The starting design was a nanobody of 120 residues, modelled against a bacterial ABM domain-containing protein. Its framework lay across a largely helical stretch of the target, and its third binding loop, CDR3, reached from that stretch to a neighbouring target loop.

Target sequence: MIIITASFISPSAKRADIITLCSEHSARSRAEPGCISHHIHADCDDPGRLFFHEEWQDEAAVAAHFAVPESGDFVKRLAVLVGERPEINLYRAEAVSMAELG

Starting nanobody: QVQLVESGGGMVQPGGSLRLSCAASGFTIGDYMTSWVRRAPGKGPEWVSSIMARSTRTLYADSVKGRFTISRDNAKNTLYLQMNSLKPEDTALYYCAKIEFSDNKLETDWGQGTQVTVSS

Residues are numbered sequentially along each chain, not by an antibody convention. All structures were computed, and each mutation's effect was inferred from the predicted interface rather than measured.

The nanobody's framework residues V37, P45, W47, Y95 and W110 covered a patch formed by target A64, A67, P69, E70 and G72. Binder R39 and R57 made salt bridges with target E70 and E59, respectively. In CDR3, I99, F101 and L106 formed a hydrophobic group against target F66 and I88.

The first candidate combined I99L and L106E in CDR3. I99 had rested on target F66 and A67, while L106 had touched target F66 and I88 and made a backbone hydrogen bond to R85. The pair was predicted to bind much more weakly, and the nanobody could not be placed reliably. A charge among hydrophobic residues was a plausible cause, but the two mutations' effects could not be separated.

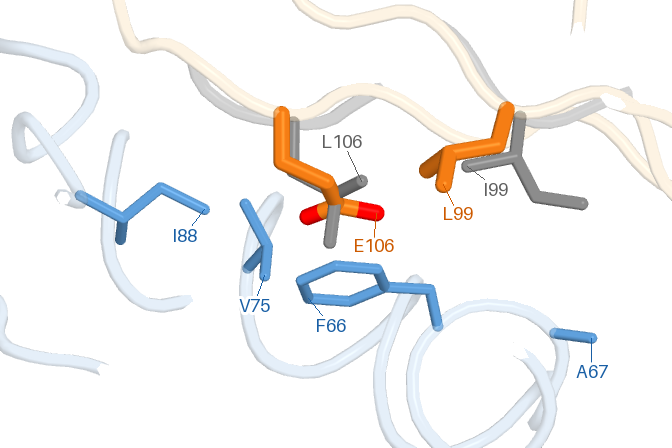
I99L and L106E are shown near target F66, A67, V75 and I88, with old side chains gray, new ones orange and target residues blue. In every panel, a dashed line is a polar contact in that particular model; the text follows the consensus of the predictions, so the two can differ.

The next candidate, I99M, changed only the residue lying on target F66 and A67. Predicted affinity was far lower, and no dependable binding arrangement emerged. This surface may suit compact, branched isoleucine better than long, flexible methionine.

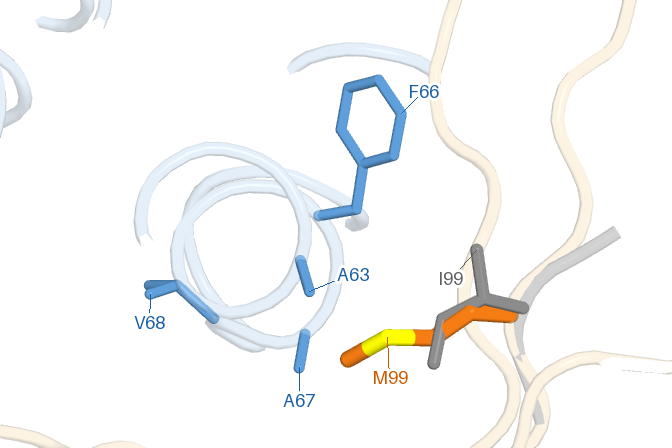
I99M is overlaid on the earlier pose beside target A63, F66, A67 and V68.

F101L replaced the CDR3 ring that touched target I88 and L90. Predicted binding was essentially unchanged, and the mutation was not kept. Leucine retained only the I88 contact, and binder N104 lost its hydrogen bond to target N89, suggesting that neither lost interaction was essential.

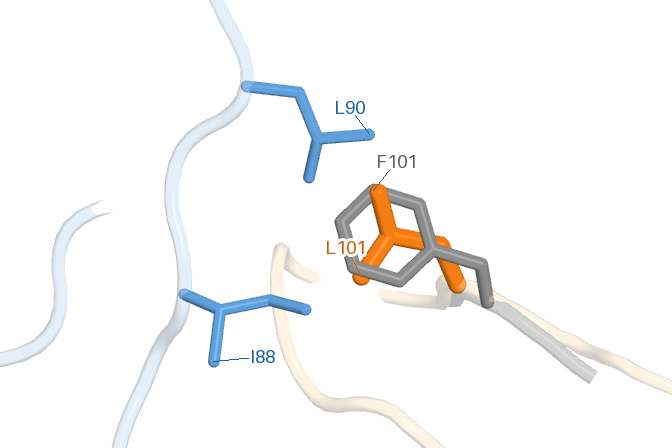
F101L is shown with target I88 and L90.

L106D put aspartate where leucine had met target F66 and I88. It was predicted to diminish binding sharply and left the pose uncertain. A short carboxylate probably paid heavily to shed water here while offering no hydrophobic contact in return.

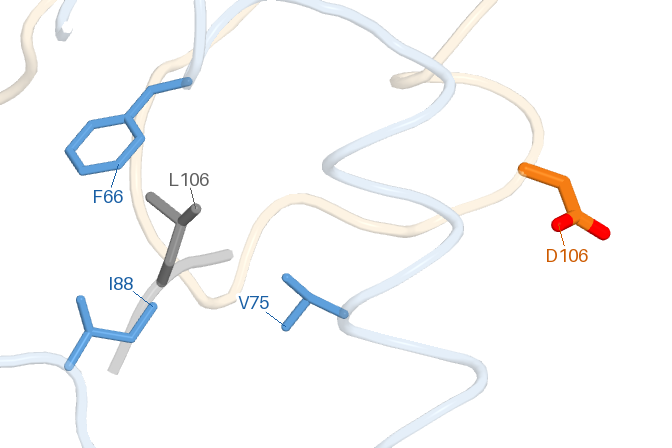
L106D is overlaid on the earlier pose near target F66, V75 and I88.

E107Q neutralized a CDR3 glutamate that lay against target R85 and formed a salt bridge with it. Predicted affinity held about level, so E107 stayed. Glutamine hydrogen-bonded to the same arginine, implying that the charge pairing was dispensable.

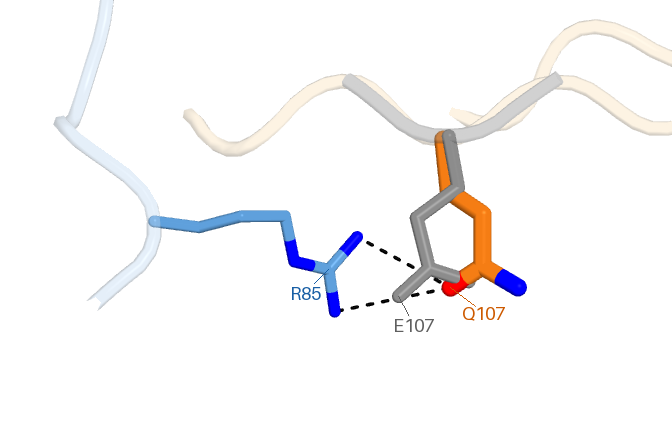
E107Q is shown beside target R85.

In CDR2, S50V altered a serine that only grazed target A63. This candidate was predicted to bind more weakly. Valine settled against A63, but binder P45 shifted from target P69 to V68, binder M33 left target F66, and binder L106 left target I88. The added bulk may have nudged the wider interface out of position.

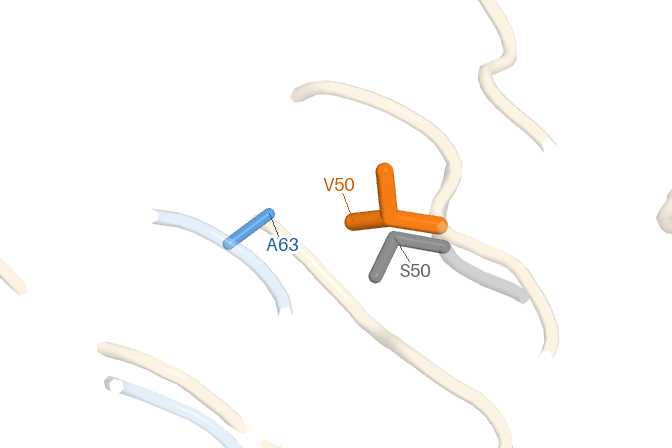
S50V is shown next to target A63.

N104M changed a CDR3 asparagine that touched target E87, hydrogen-bonded to N89 and paired backbone to backbone with I88. Predicted affinity was lower. Methionine preserved only the backbone bond, and binder M33 lost contact with target F66. A short amide apparently fitted this polar part of the loop better.

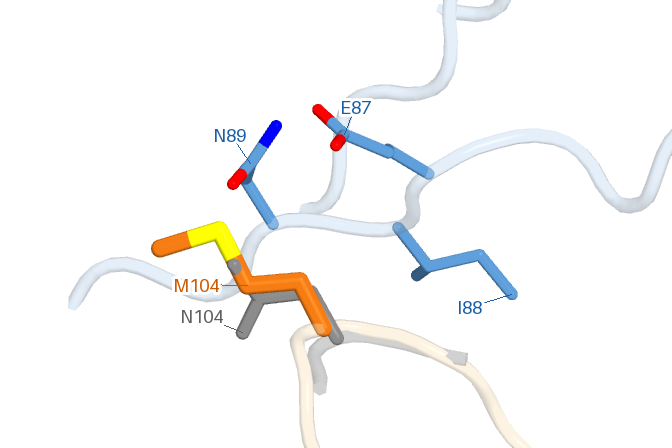
N104M is shown along target E87, I88 and N89.

T108V exchanged a hydroxyl for a methyl group in a CDR3 residue whose backbone hydrogen-bonded to target K76. The candidate was predicted to bind far more weakly and had no well-defined pose. The backbone bond did not explain this, although the similar shapes of the two side chains suggested that polarity mattered.

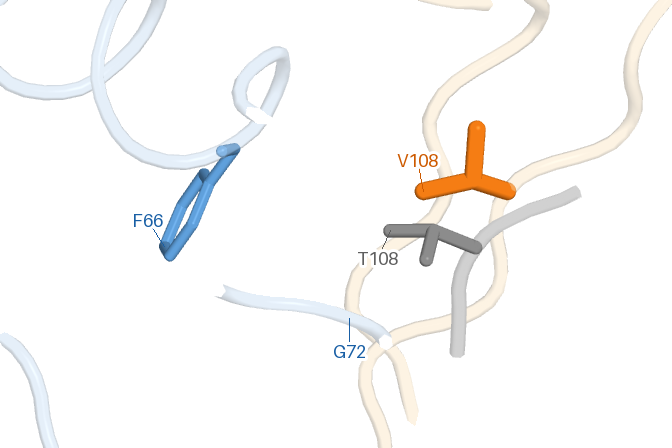
T108V is shown with target F66 and G72.

N104Y placed an aromatic ring where asparagine had run along target E87, I88 and N89. The mutation was predicted to diminish binding, and its contacts could not be assigned reliably. Like methionine, tyrosine may have been too large to reproduce the amide's fit.

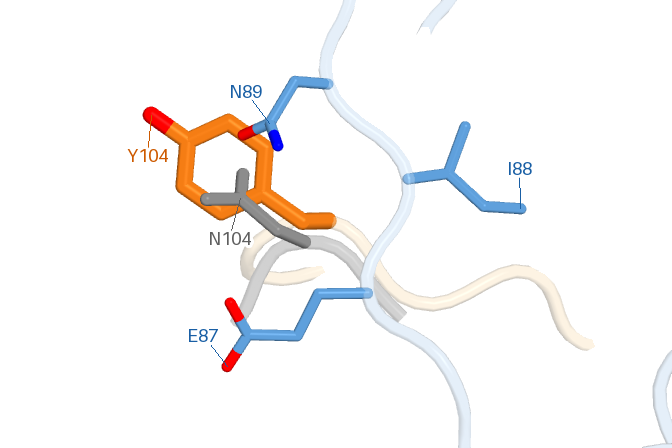
N104Y is shown beside target E87, I88 and N89.

K105D reversed the charge of the CDR3 lysine lying against target R85 and E87. Predicted affinity fell, and the nanobody's placement became uncertain. Aspartate lacks lysine's long aliphatic stem and may also have been repelled by E87.

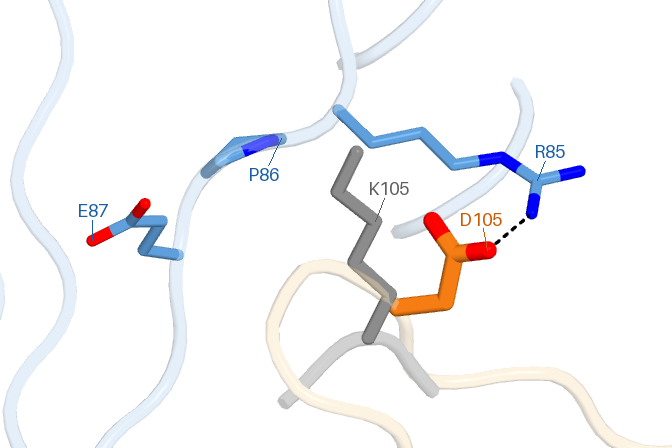
K105D is shown near target R85, P86 and E87.

I99V and L106G together trimmed the side chains that covered target F66, A67 and I88. The combination was predicted to bind more weakly. V99 still touched target F66, while G106 kept only the backbone bond to target R85. Among other shifts, binder F101 left target I88 and L90 for F66, and binder T108 bonded to the F66 backbone. This rearrangement probably could not replace the missing hydrophobic bulk.

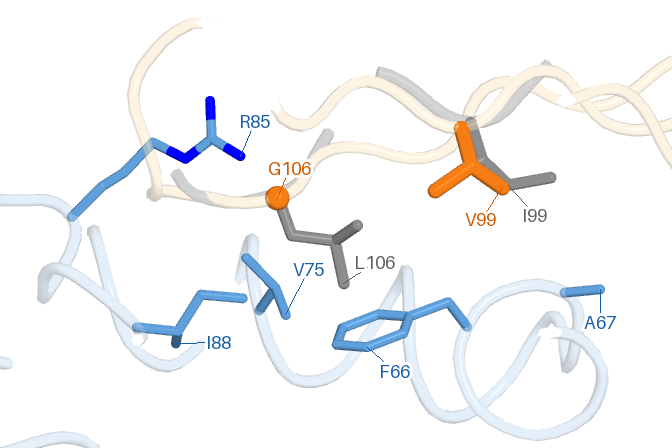
I99V and L106G are shown with target F66, A67, V75, R85 and I88.

Another candidate joined S50I, at the light contact with target A63, to E107L, at the salt bridge with target R85. Predicted affinity was much lower, with no trustworthy pose. Crowding at binder position 50 would agree with the S50V result, but E107L could also have contributed.

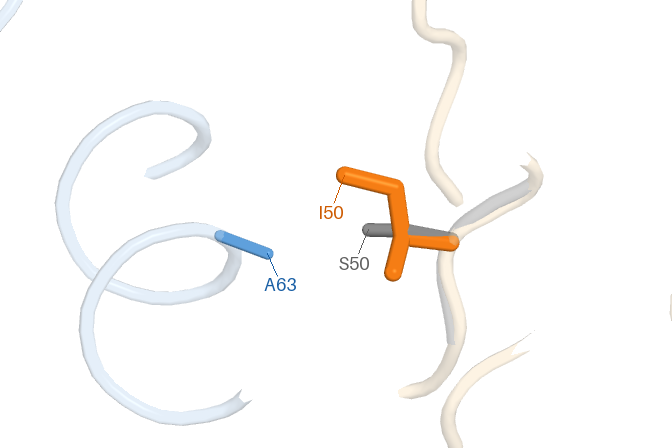
S50I is overlaid on the earlier pose next to target A63.

K105W and T108F introduced two aromatic residues, where lysine had touched target R85 and E87 and threonine's backbone had bonded to K76. Together they were predicted to diminish binding. W105 lay on target V75, A79, R85 and P86, and F108 on target F66, G72 and V75. Binder F101 again left target I88 and L90 for F66. The new packing apparently did not make up for the interactions it displaced.

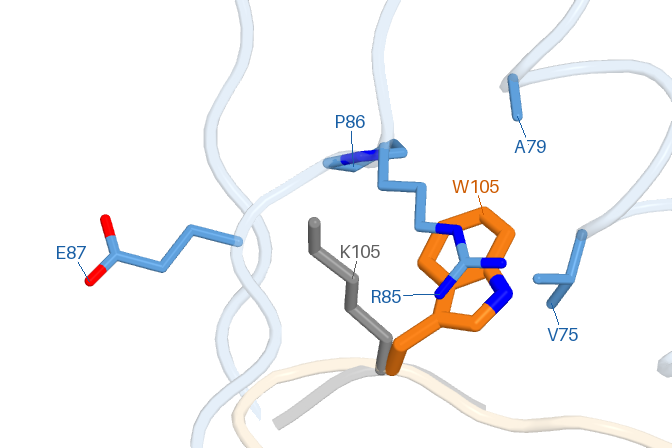
K105W is shown among target V75, A79, R85, P86 and E87.

F101L was then paired with L106Y, still on the starting design. F101 had contacted target I88 and L90, and the L106 side chain target F66 and I88. This candidate was predicted to bind more tightly and became the best design so far. L101 moved onto target F66, while Y106 nestled against target F66, S71, G72, V75 and I88 and hydrogen-bonded to the backbones of F66 and G72. Since F101L alone had been neutral, tyrosine probably drove the gain, perhaps helped by its smaller neighbour. Its ring could preserve hydrophobic contact while its hydroxyl engaged the main chain.

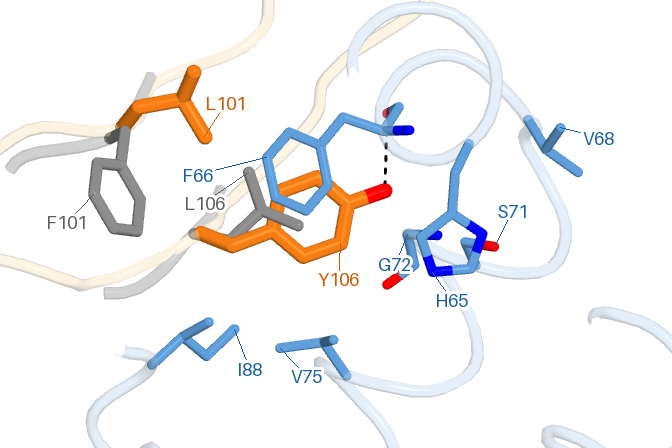
F101L and L106Y are shown with target F66, S71, G72, V75 and I88.

On that background, T108N replaced a threonine that now touched target G72 as well as bonding to K76. It was predicted to boost binding and was carried forward. Asparagine kept the K76 bond and added hydrogen bonds to the backbones of target F66 and V68. These likely outweighed a lost contact between binder Y95 and target P69.

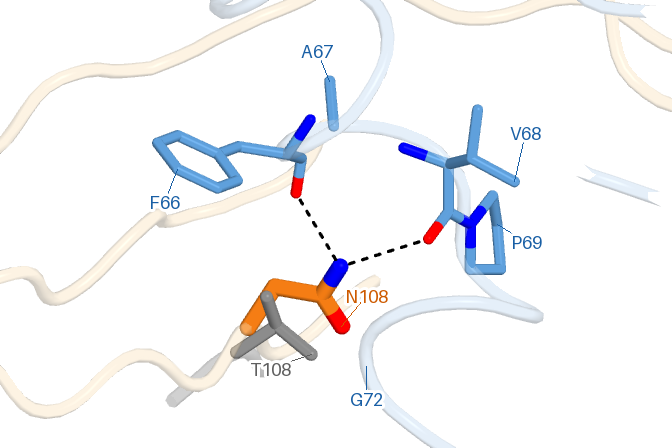
T108N is shown near target F66, A67, V68, P69 and G72.

N108F put a ring in place of the amide bonded to target F66 and V68. Predicted affinity was lower than for the best design so far, and asparagine was retained. Phenylalanine leaned on target P69 and G72 but made none of the former hydrogen bonds. As with valine, a nonpolar side chain seemed ill suited to this stretch of target backbone.

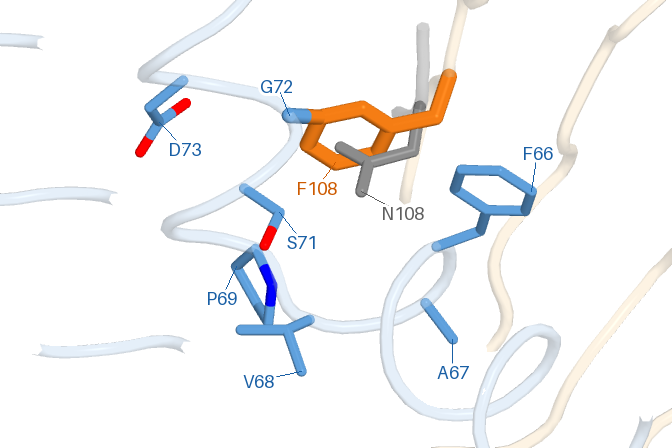
N108F is shown with target F66, V68, P69 and G72.

M52L changed a CDR2 residue that had no consistent contact with the target. Predicted binding hardly moved, and the mutation was set aside. Binder Y95 regained target P69, but leucine itself made no lasting contact either, which probably explained the lack of effect.

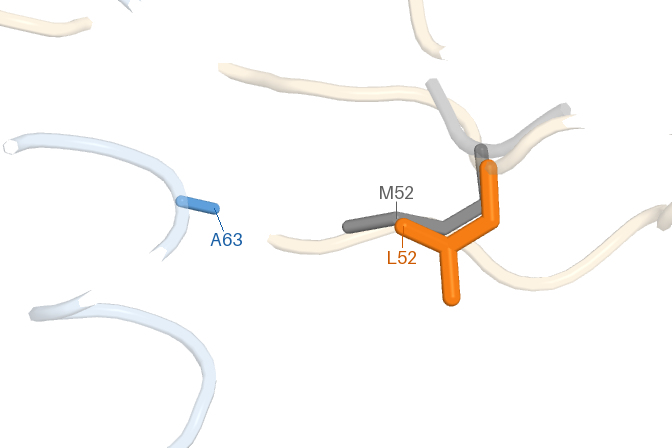
M52L is shown with target A63.

E107T shortened and neutralized the CDR3 residue that formed the salt bridge with target R85. The candidate was predicted to bind more tightly, and the mutation was kept. Threonine only brushed target K76 and R85, so direct contacts did not account for the gain. Its branched side chain may have favored a useful loop conformation.

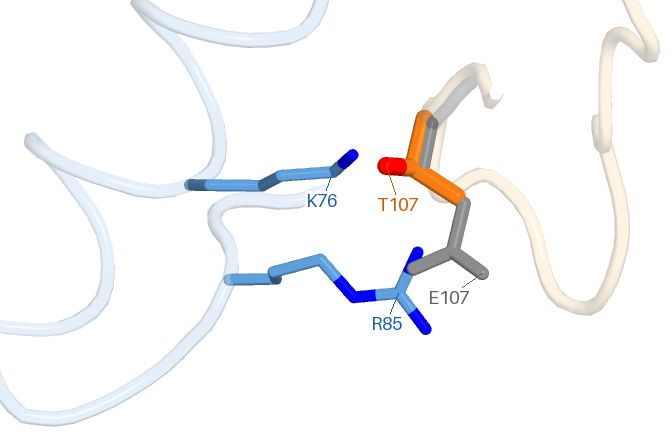
E107T is shown beside target K76 and R85.

The best design overall carried F101L, L106Y, E107T and T108N. It was predicted to bind much more tightly than the start, although confidence in its modelled interface was only moderate.

Final nanobody: QVQLVESGGGMVQPGGSLRLSCAASGFTIGDYMTSWVRRAPGKGPEWVSSIMARSTRTLYADSVKGRFTISRDNAKNTLYLQMNSLKPEDTALYYCAKIELSDNKYTNDWGQGTQVTVSS

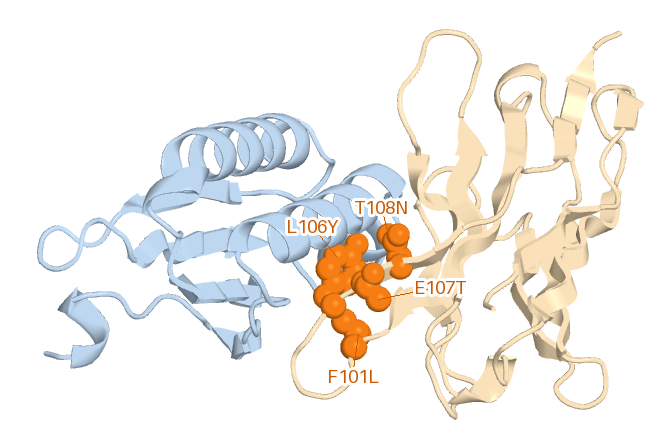
The whole final complex is shown with the target pale blue, the binder pale orange and the side chains that differ from the start as orange spheres.

Taken together, the predictions favored a binder that surrounded target F66 with hydrophobic side chains and hydrogen-bonded to the nearby backbone. In CDR3, that meant branched isoleucine at 99, a hydrophobic residue such as leucine at 101, tyrosine at 106 and a small polar amide at 108. Binder N104 and K105 suited the target loop from R85 to I88, and position 107 did best with threonine, needing no salt bridge. The final model also included framework packing and salt bridges from binder R39, R57 and D109 to target E70, E59 and K76, respectively, although these positions were never varied. The predictions disfavored an acidic residue at binder position 106, methionine at 99, nonpolar residues at 108, aspartate at 105, and added bulk at 50 or 104.